# Editing a nanobody against a HicB-like antitoxin

The target is a HicB-like antitoxin domain-containing protein.

Target sequence: MFIPAALHKDEHSAYGVTIPDLPGCFSCGDTVEEAVANARSAAYMHIDGMIEDGGFKNLAVSSIADLSQEPDYHGATWVMIEIDPAKISRQQIRFNVSWPQYLLDRVDEYTSANHETRSGFLAKAALLTMNQA

Starting nanobody, numbered sequentially: QVQLVESGGGLVQAGGSLRLSCAASGITDDIRASGWYRQAPGKERELVAGINVKRGSTYYADSVKGRFTISRDNAKNTVYLQMNSLKPEDTAVYYCAATVLGGGNAFYWGQGTQVTVSS

All structures and outcomes here are model predictions, not experimental measurements.

## 1. A33K/L101Y

In the starting nanobody, our first reference, A33 of CDR1 packs against F26 on a target strand. L101 of CDR3 only grazes the target's D72.

The mutant is predicted to bind better and becomes the reference. K33 still rests on F26, while Y101 finds no lasting contact. The binder's N52 now meets target G24, and its Y59 packs on F26 and hydrogen-bonds to that residue's backbone, though binder T99 and F107 lose some packing. Lysine's long hydrocarbon stem may suit the aromatic ring, but the two edits cannot be separated.

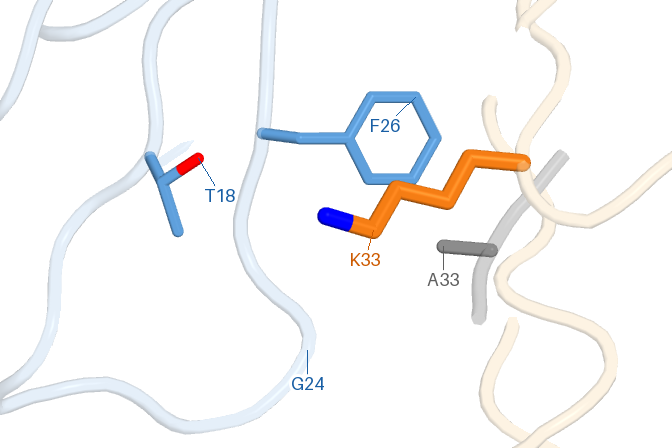
A33K near target T18, G24 and F26, with the old side chain gray, the new one orange and target residues blue. The close-ups each come from a single predicted structure, whose polar contacts are dashed; a bond that most other predictions lack is treated as absent in the text.

## 2. Y59N/F107I

Y59 in CDR2 touches target F26 and the helix residues A42 and M45. F107 in CDR3 lies against target G16, F26 and C28, and shares a backbone hydrogen bond with A14.

Predicted binding is far worse, and no reliable complex emerges. Removing two well-packed rings at once probably costs too much buried surface.

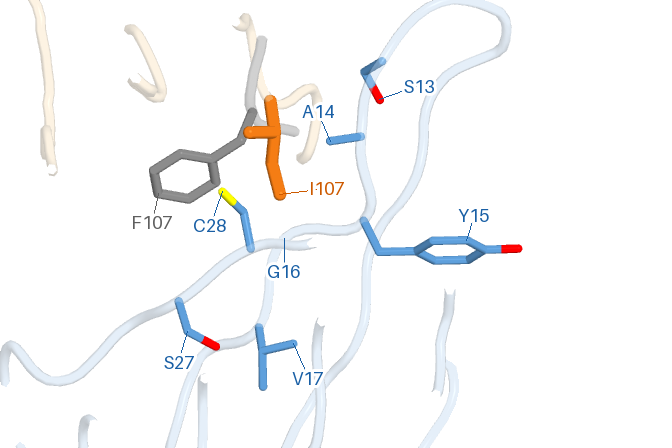
F107I overlaid on the reference pose, beside target S13 through V17, S27 and C28.

## 3. G50W/R55H

Both edits fall in CDR2, where G50 skims target F26 and R55 leans on the target's P23 and G24.

This pair is predicted to impair binding severely, leaving the nanobody's placement uncertain. Tryptophan may not fit a space left by glycine, and histidine lacks arginine's reach.

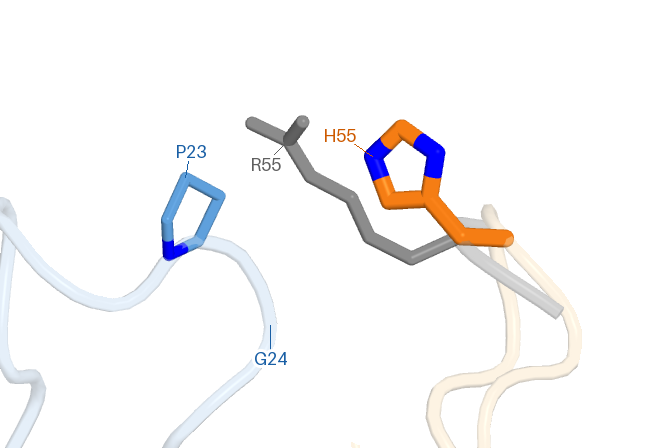
R55H overlaid on the reference pose, near target P23 and G24.

## 4. K33G/S34L

These CDR1 neighbors both meet target F26, K33 by packing against it and S34 only marginally.

The result is a much poorer predicted binder with no dependable pose. Glycine removes the side chain that met the ring, while leucine could disturb the loop's shape.

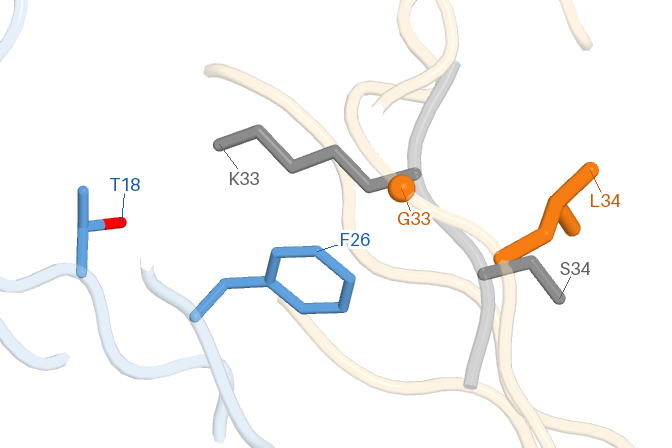
K33G/S34L overlaid on the reference pose, with target T18 and F26.

## 5. N105A/F107M

In CDR3, N105 packs on target H8 and hydrogen-bonds to the backbone of D72. F107 covers the target strands at G16, F26 and C28.

Together the edits are predicted to diminish binding sharply, and the model cannot settle on a complex. Alanine has no side-chain hydrogen bond to offer, and flexible methionine may be a poor substitute for a flat ring.

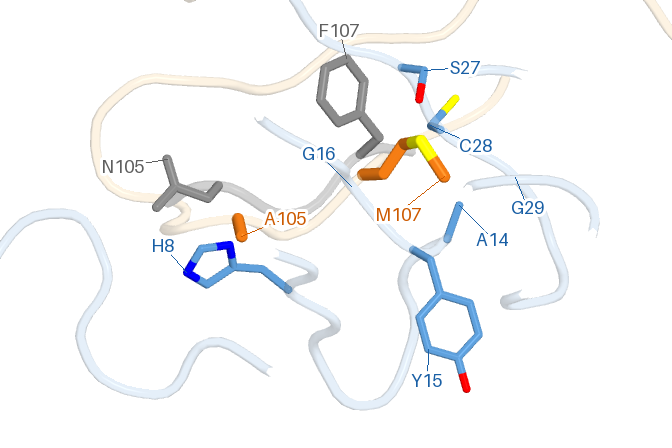
N105A/F107M overlaid on the reference pose, among target H8, A14 through G16 and S27 through G29.

## 6. S34W/S57H

Two lightly engaged serines grow into rings. S34 in CDR1 brushes target F26, and S57 in CDR2 brushes target G24 and H46.

The mutant is predicted to bind much worse and has no convincing docked position. Crowding is plausible, since a faint contact need not mean there is room to spare.

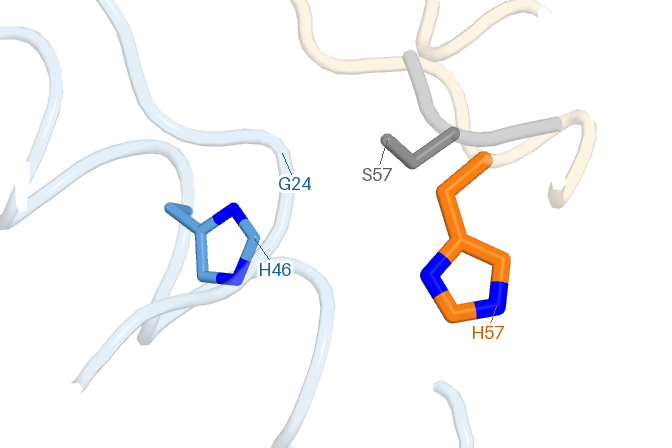
S57H near target G24 and H46.

## 7. S57N/F107D

The binder's S57 sits at the fringe of target G24 and H46, while its F107 packs closely on the target strands.

Predicted binding falls steeply, with no trustworthy pose. Aspartate is the likelier culprit because it brings a charge to a largely nonpolar patch, though N57 may contribute.

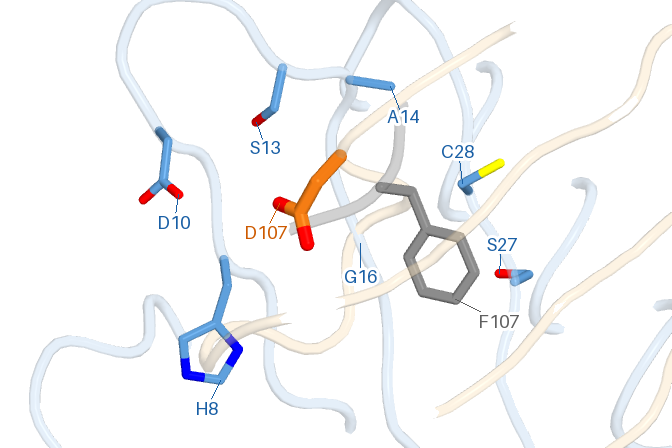
F107D overlaid on the reference pose, with target H8, D10, S13, A14, G16, S27 and C28.

## 8. G35Y/N105D

G35 in CDR1 makes glancing contact with target F26. The binder's N105 touches target H8 and the D72 backbone.

This is a far poorer predicted binder, and its placement is unresolved. Tyrosine may crowd F26. Aspartate, meanwhile, cannot donate asparagine's side-chain hydrogen bond and could be repelled by the target's D10 and D72.

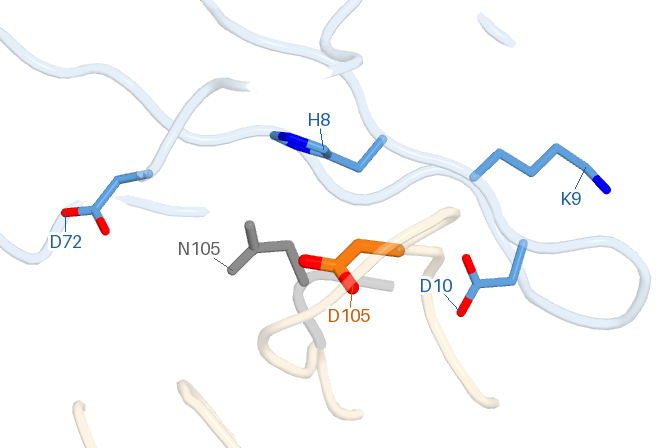
N105D overlaid on the reference pose, beside target H8, K9, D10 and D72.

## 9. K33R/G103Y

The binder's K33 rests on target F26, and G103 in CDR3 just reaches target D10.

The mutant is predicted to bind worse. R33 keeps the F26 contact, Y103 makes no stable one, and framework W109 loses its packing on target G29 and D30. Replacing a flexible glycine might shift CDR3, but the contacts do not reveal which edit is responsible.

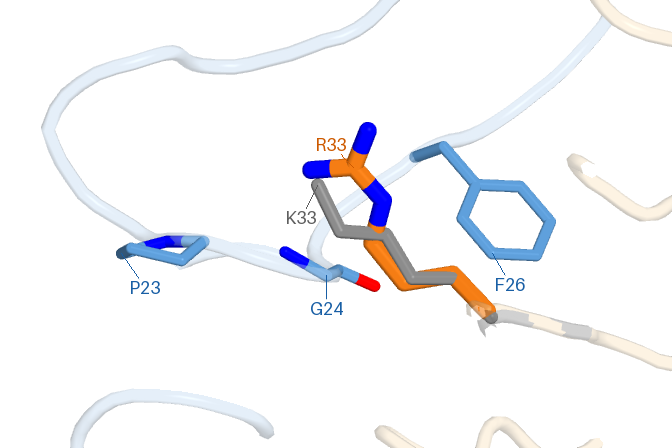
K33R near target P23, G24 and F26, with the old binder overlaid on the new pose.

## 10. K33A/A106S

Binder K33, which packs on target F26, returns to alanine. A106 in CDR3, which packs on target D10, gains a hydroxyl.

The edits are predicted to impair binding greatly, and no clear pose remains. The starting nanobody docks with A33, so losing lysine seems an incomplete explanation. Serine may be unwelcome in a close-packed spot.

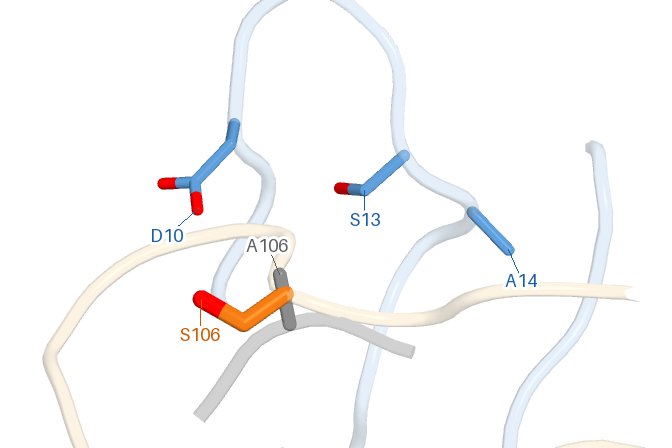
A106S overlaid on the reference pose, near target D10, S13 and A14.

## 11. K33Y/G35A

Both CDR1 positions face target F26, which K33 packs against and G35 hardly reaches.

Predicted binding is about the same, so the reference stays. Y33 touches target G24 and F26, and A35 now packs on F26. However, binder N52 loses target G24 and binder W109 loses target D30, so gains and losses may cancel. At least in this pairing, position 35 accepts a methyl group.

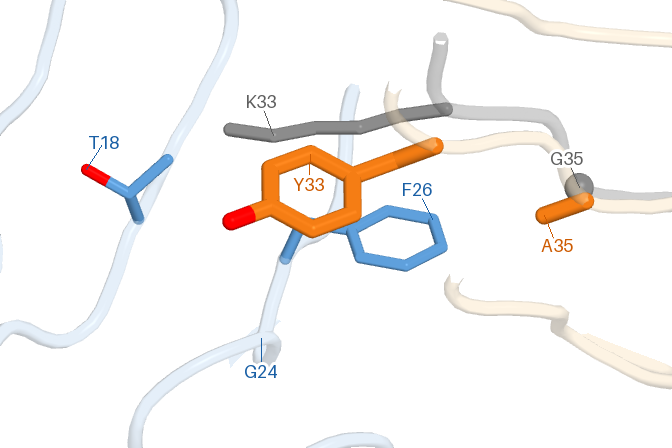
K33Y/G35A with target T18, G24 and F26.

## 12. K33A/N105A

Alanine replaces both the binder's K33, on target F26, and its N105, on target H8 and D72.

The mutant is predicted to bind far worse, without a credible complex. Trimming contacts in two loops together may be too costly. Each edit has appeared in another unfavorable pair, but neither is tested alone.

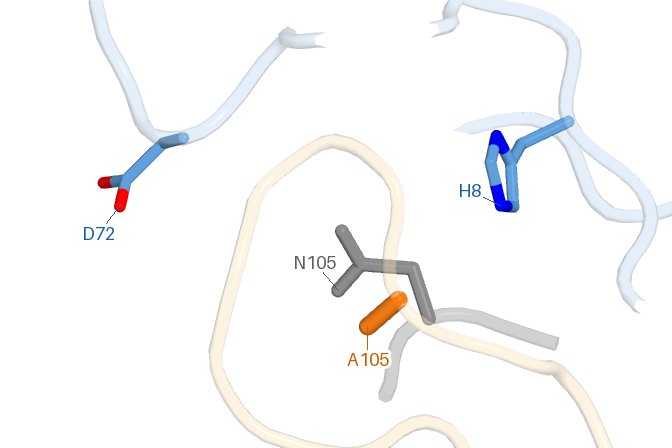
N105A near target H8 and D72.

## 13. R55Y/A97W

R55 in CDR2 lies along target P23 and G24. A97, at the base of CDR3, is only just in contact with target C28.

These rings are predicted to diminish binding drastically, and the pose becomes uncertain. Tryptophan could push the target strand away, or tyrosine could fit the loop less well than flexible arginine.

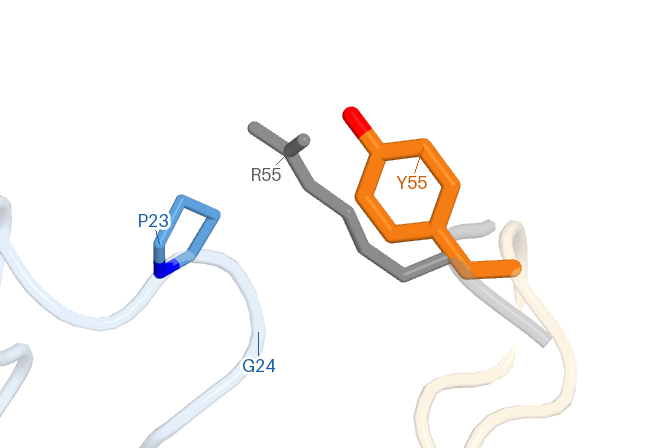
R55Y overlaid on the reference pose, beside target P23 and G24.

## 14. G35R/Y108F

The binder's G35 lies just within reach of target F26, while Y108 in CDR3 packs on target H12 and S13.

The outcome is a much poorer predicted binder that the model cannot place reliably. Y108F removes only a hydroxyl, so suspicion falls on arginine. Alongside the tyrosine and alanine variants, this suggests limited room at position 35.

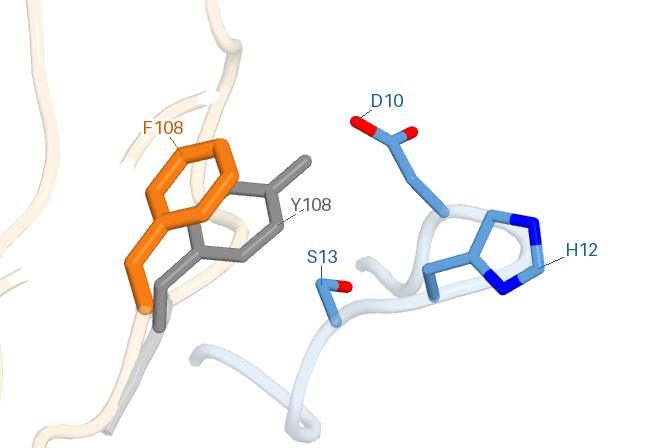
Y108F overlaid on the reference pose, with target D10, H12 and S13.

## 15. N52H/S57T

In CDR2, N52 packs on target G24, and S57 lightly touches target G24 and H46.

The pair is predicted to improve binding and is carried into the new reference. H52 keeps the G24 contact, while T57 grazes target P23, G24 and H46. A flat ring and an extra methyl may fit this loop more snugly, but the contacts change too little to explain the gain.

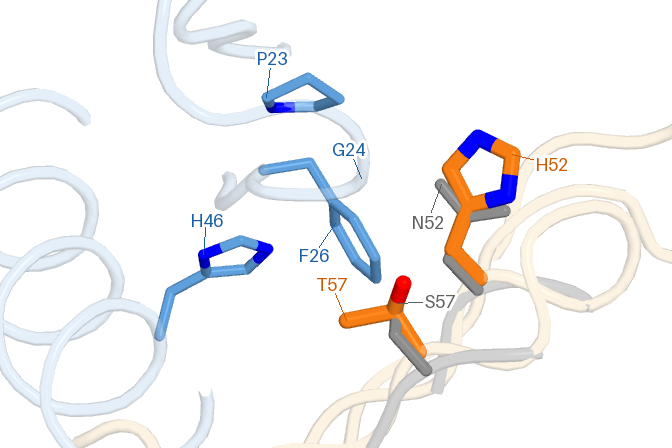
N52H/S57T near target P23, G24, F26 and H46.

## 16. Y59R/Y108F

The binder's Y59 hydrogen-bonds to the backbone of target F26 and packs on F26, A42, M45 and H46. Its Y108 now packs only on target S13.

These edits are predicted to boost binding, and both are kept. R59 runs along the target helix at M45, H46 and G49, hydrogen-bonds to H46 and forms a salt bridge with D53. Binder H52 picks up target F26, binder A61 loses target M45, and F108 stays on S13.

Arginine's long stem and charged tip plausibly suit a helix with both nonpolar and acidic residues, although F108 may share the credit. Its presence here also points to G35R as the problem in mutant 14.

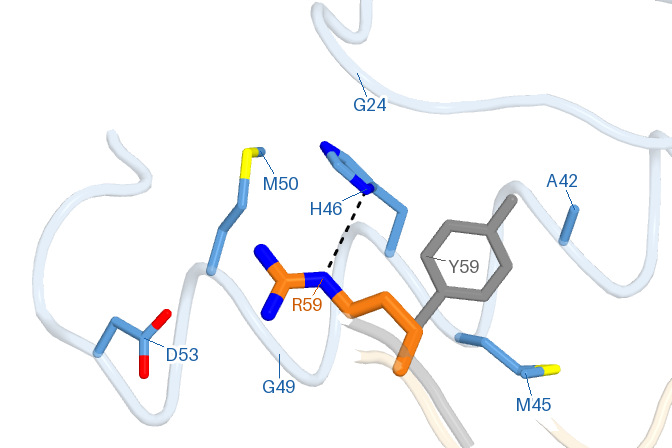
Y59R with target G24, A42, M45, H46, G49, M50 and D53.

## The resulting nanobody

The best design carries A33K/N52H/S57T/Y59R/L101Y/Y108F. It is predicted to bind far better than the start, with a confidently modelled interface.

Final sequence: QVQLVESGGGLVQAGGSLRLSCAASGITDDIRKSGWYRQAPGKERELVAGIHVKRGTTRYADSVKGRFTISRDNAKNTVYLQMNSLKPEDTAVYYCAATVYGGGNAFFWGQGTQVTVSS

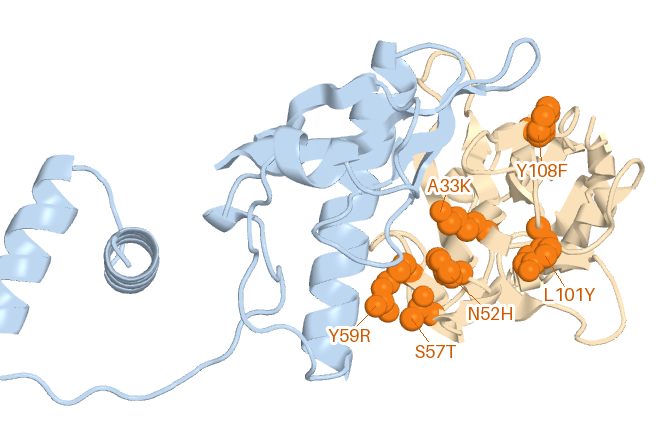
The final complex, with the target pale blue, the binder pale orange and the changed side chains as orange spheres.

## What this target wants

The predictions favor covering the target strands around F26 and C28. Binder F107 and W109 supply aromatic surfaces, K33 and H52 rest on F26, and framework Y37 hydrogen-bonds to the C28 backbone. Along the target helix, they favor nonpolar L47 against A42 and M45, and a long, positive side chain at binder position 59 reaching D53.

Charge pairing completes the modelled interface: binder R45 meets target D30 and E34, binder K65 meets E52, and binder D62 meets R90. At the edges, the best design keeps R55 against target P23 and G24, N105 against H8, and small A106 against D10.

The predictions argue against bulky residues at binder positions 34, 35, 50 and 97, against replacing F107, N105 or R55, and for staying small at 57. Because every edit came in a pair, these cautions are inferences rather than isolated effects.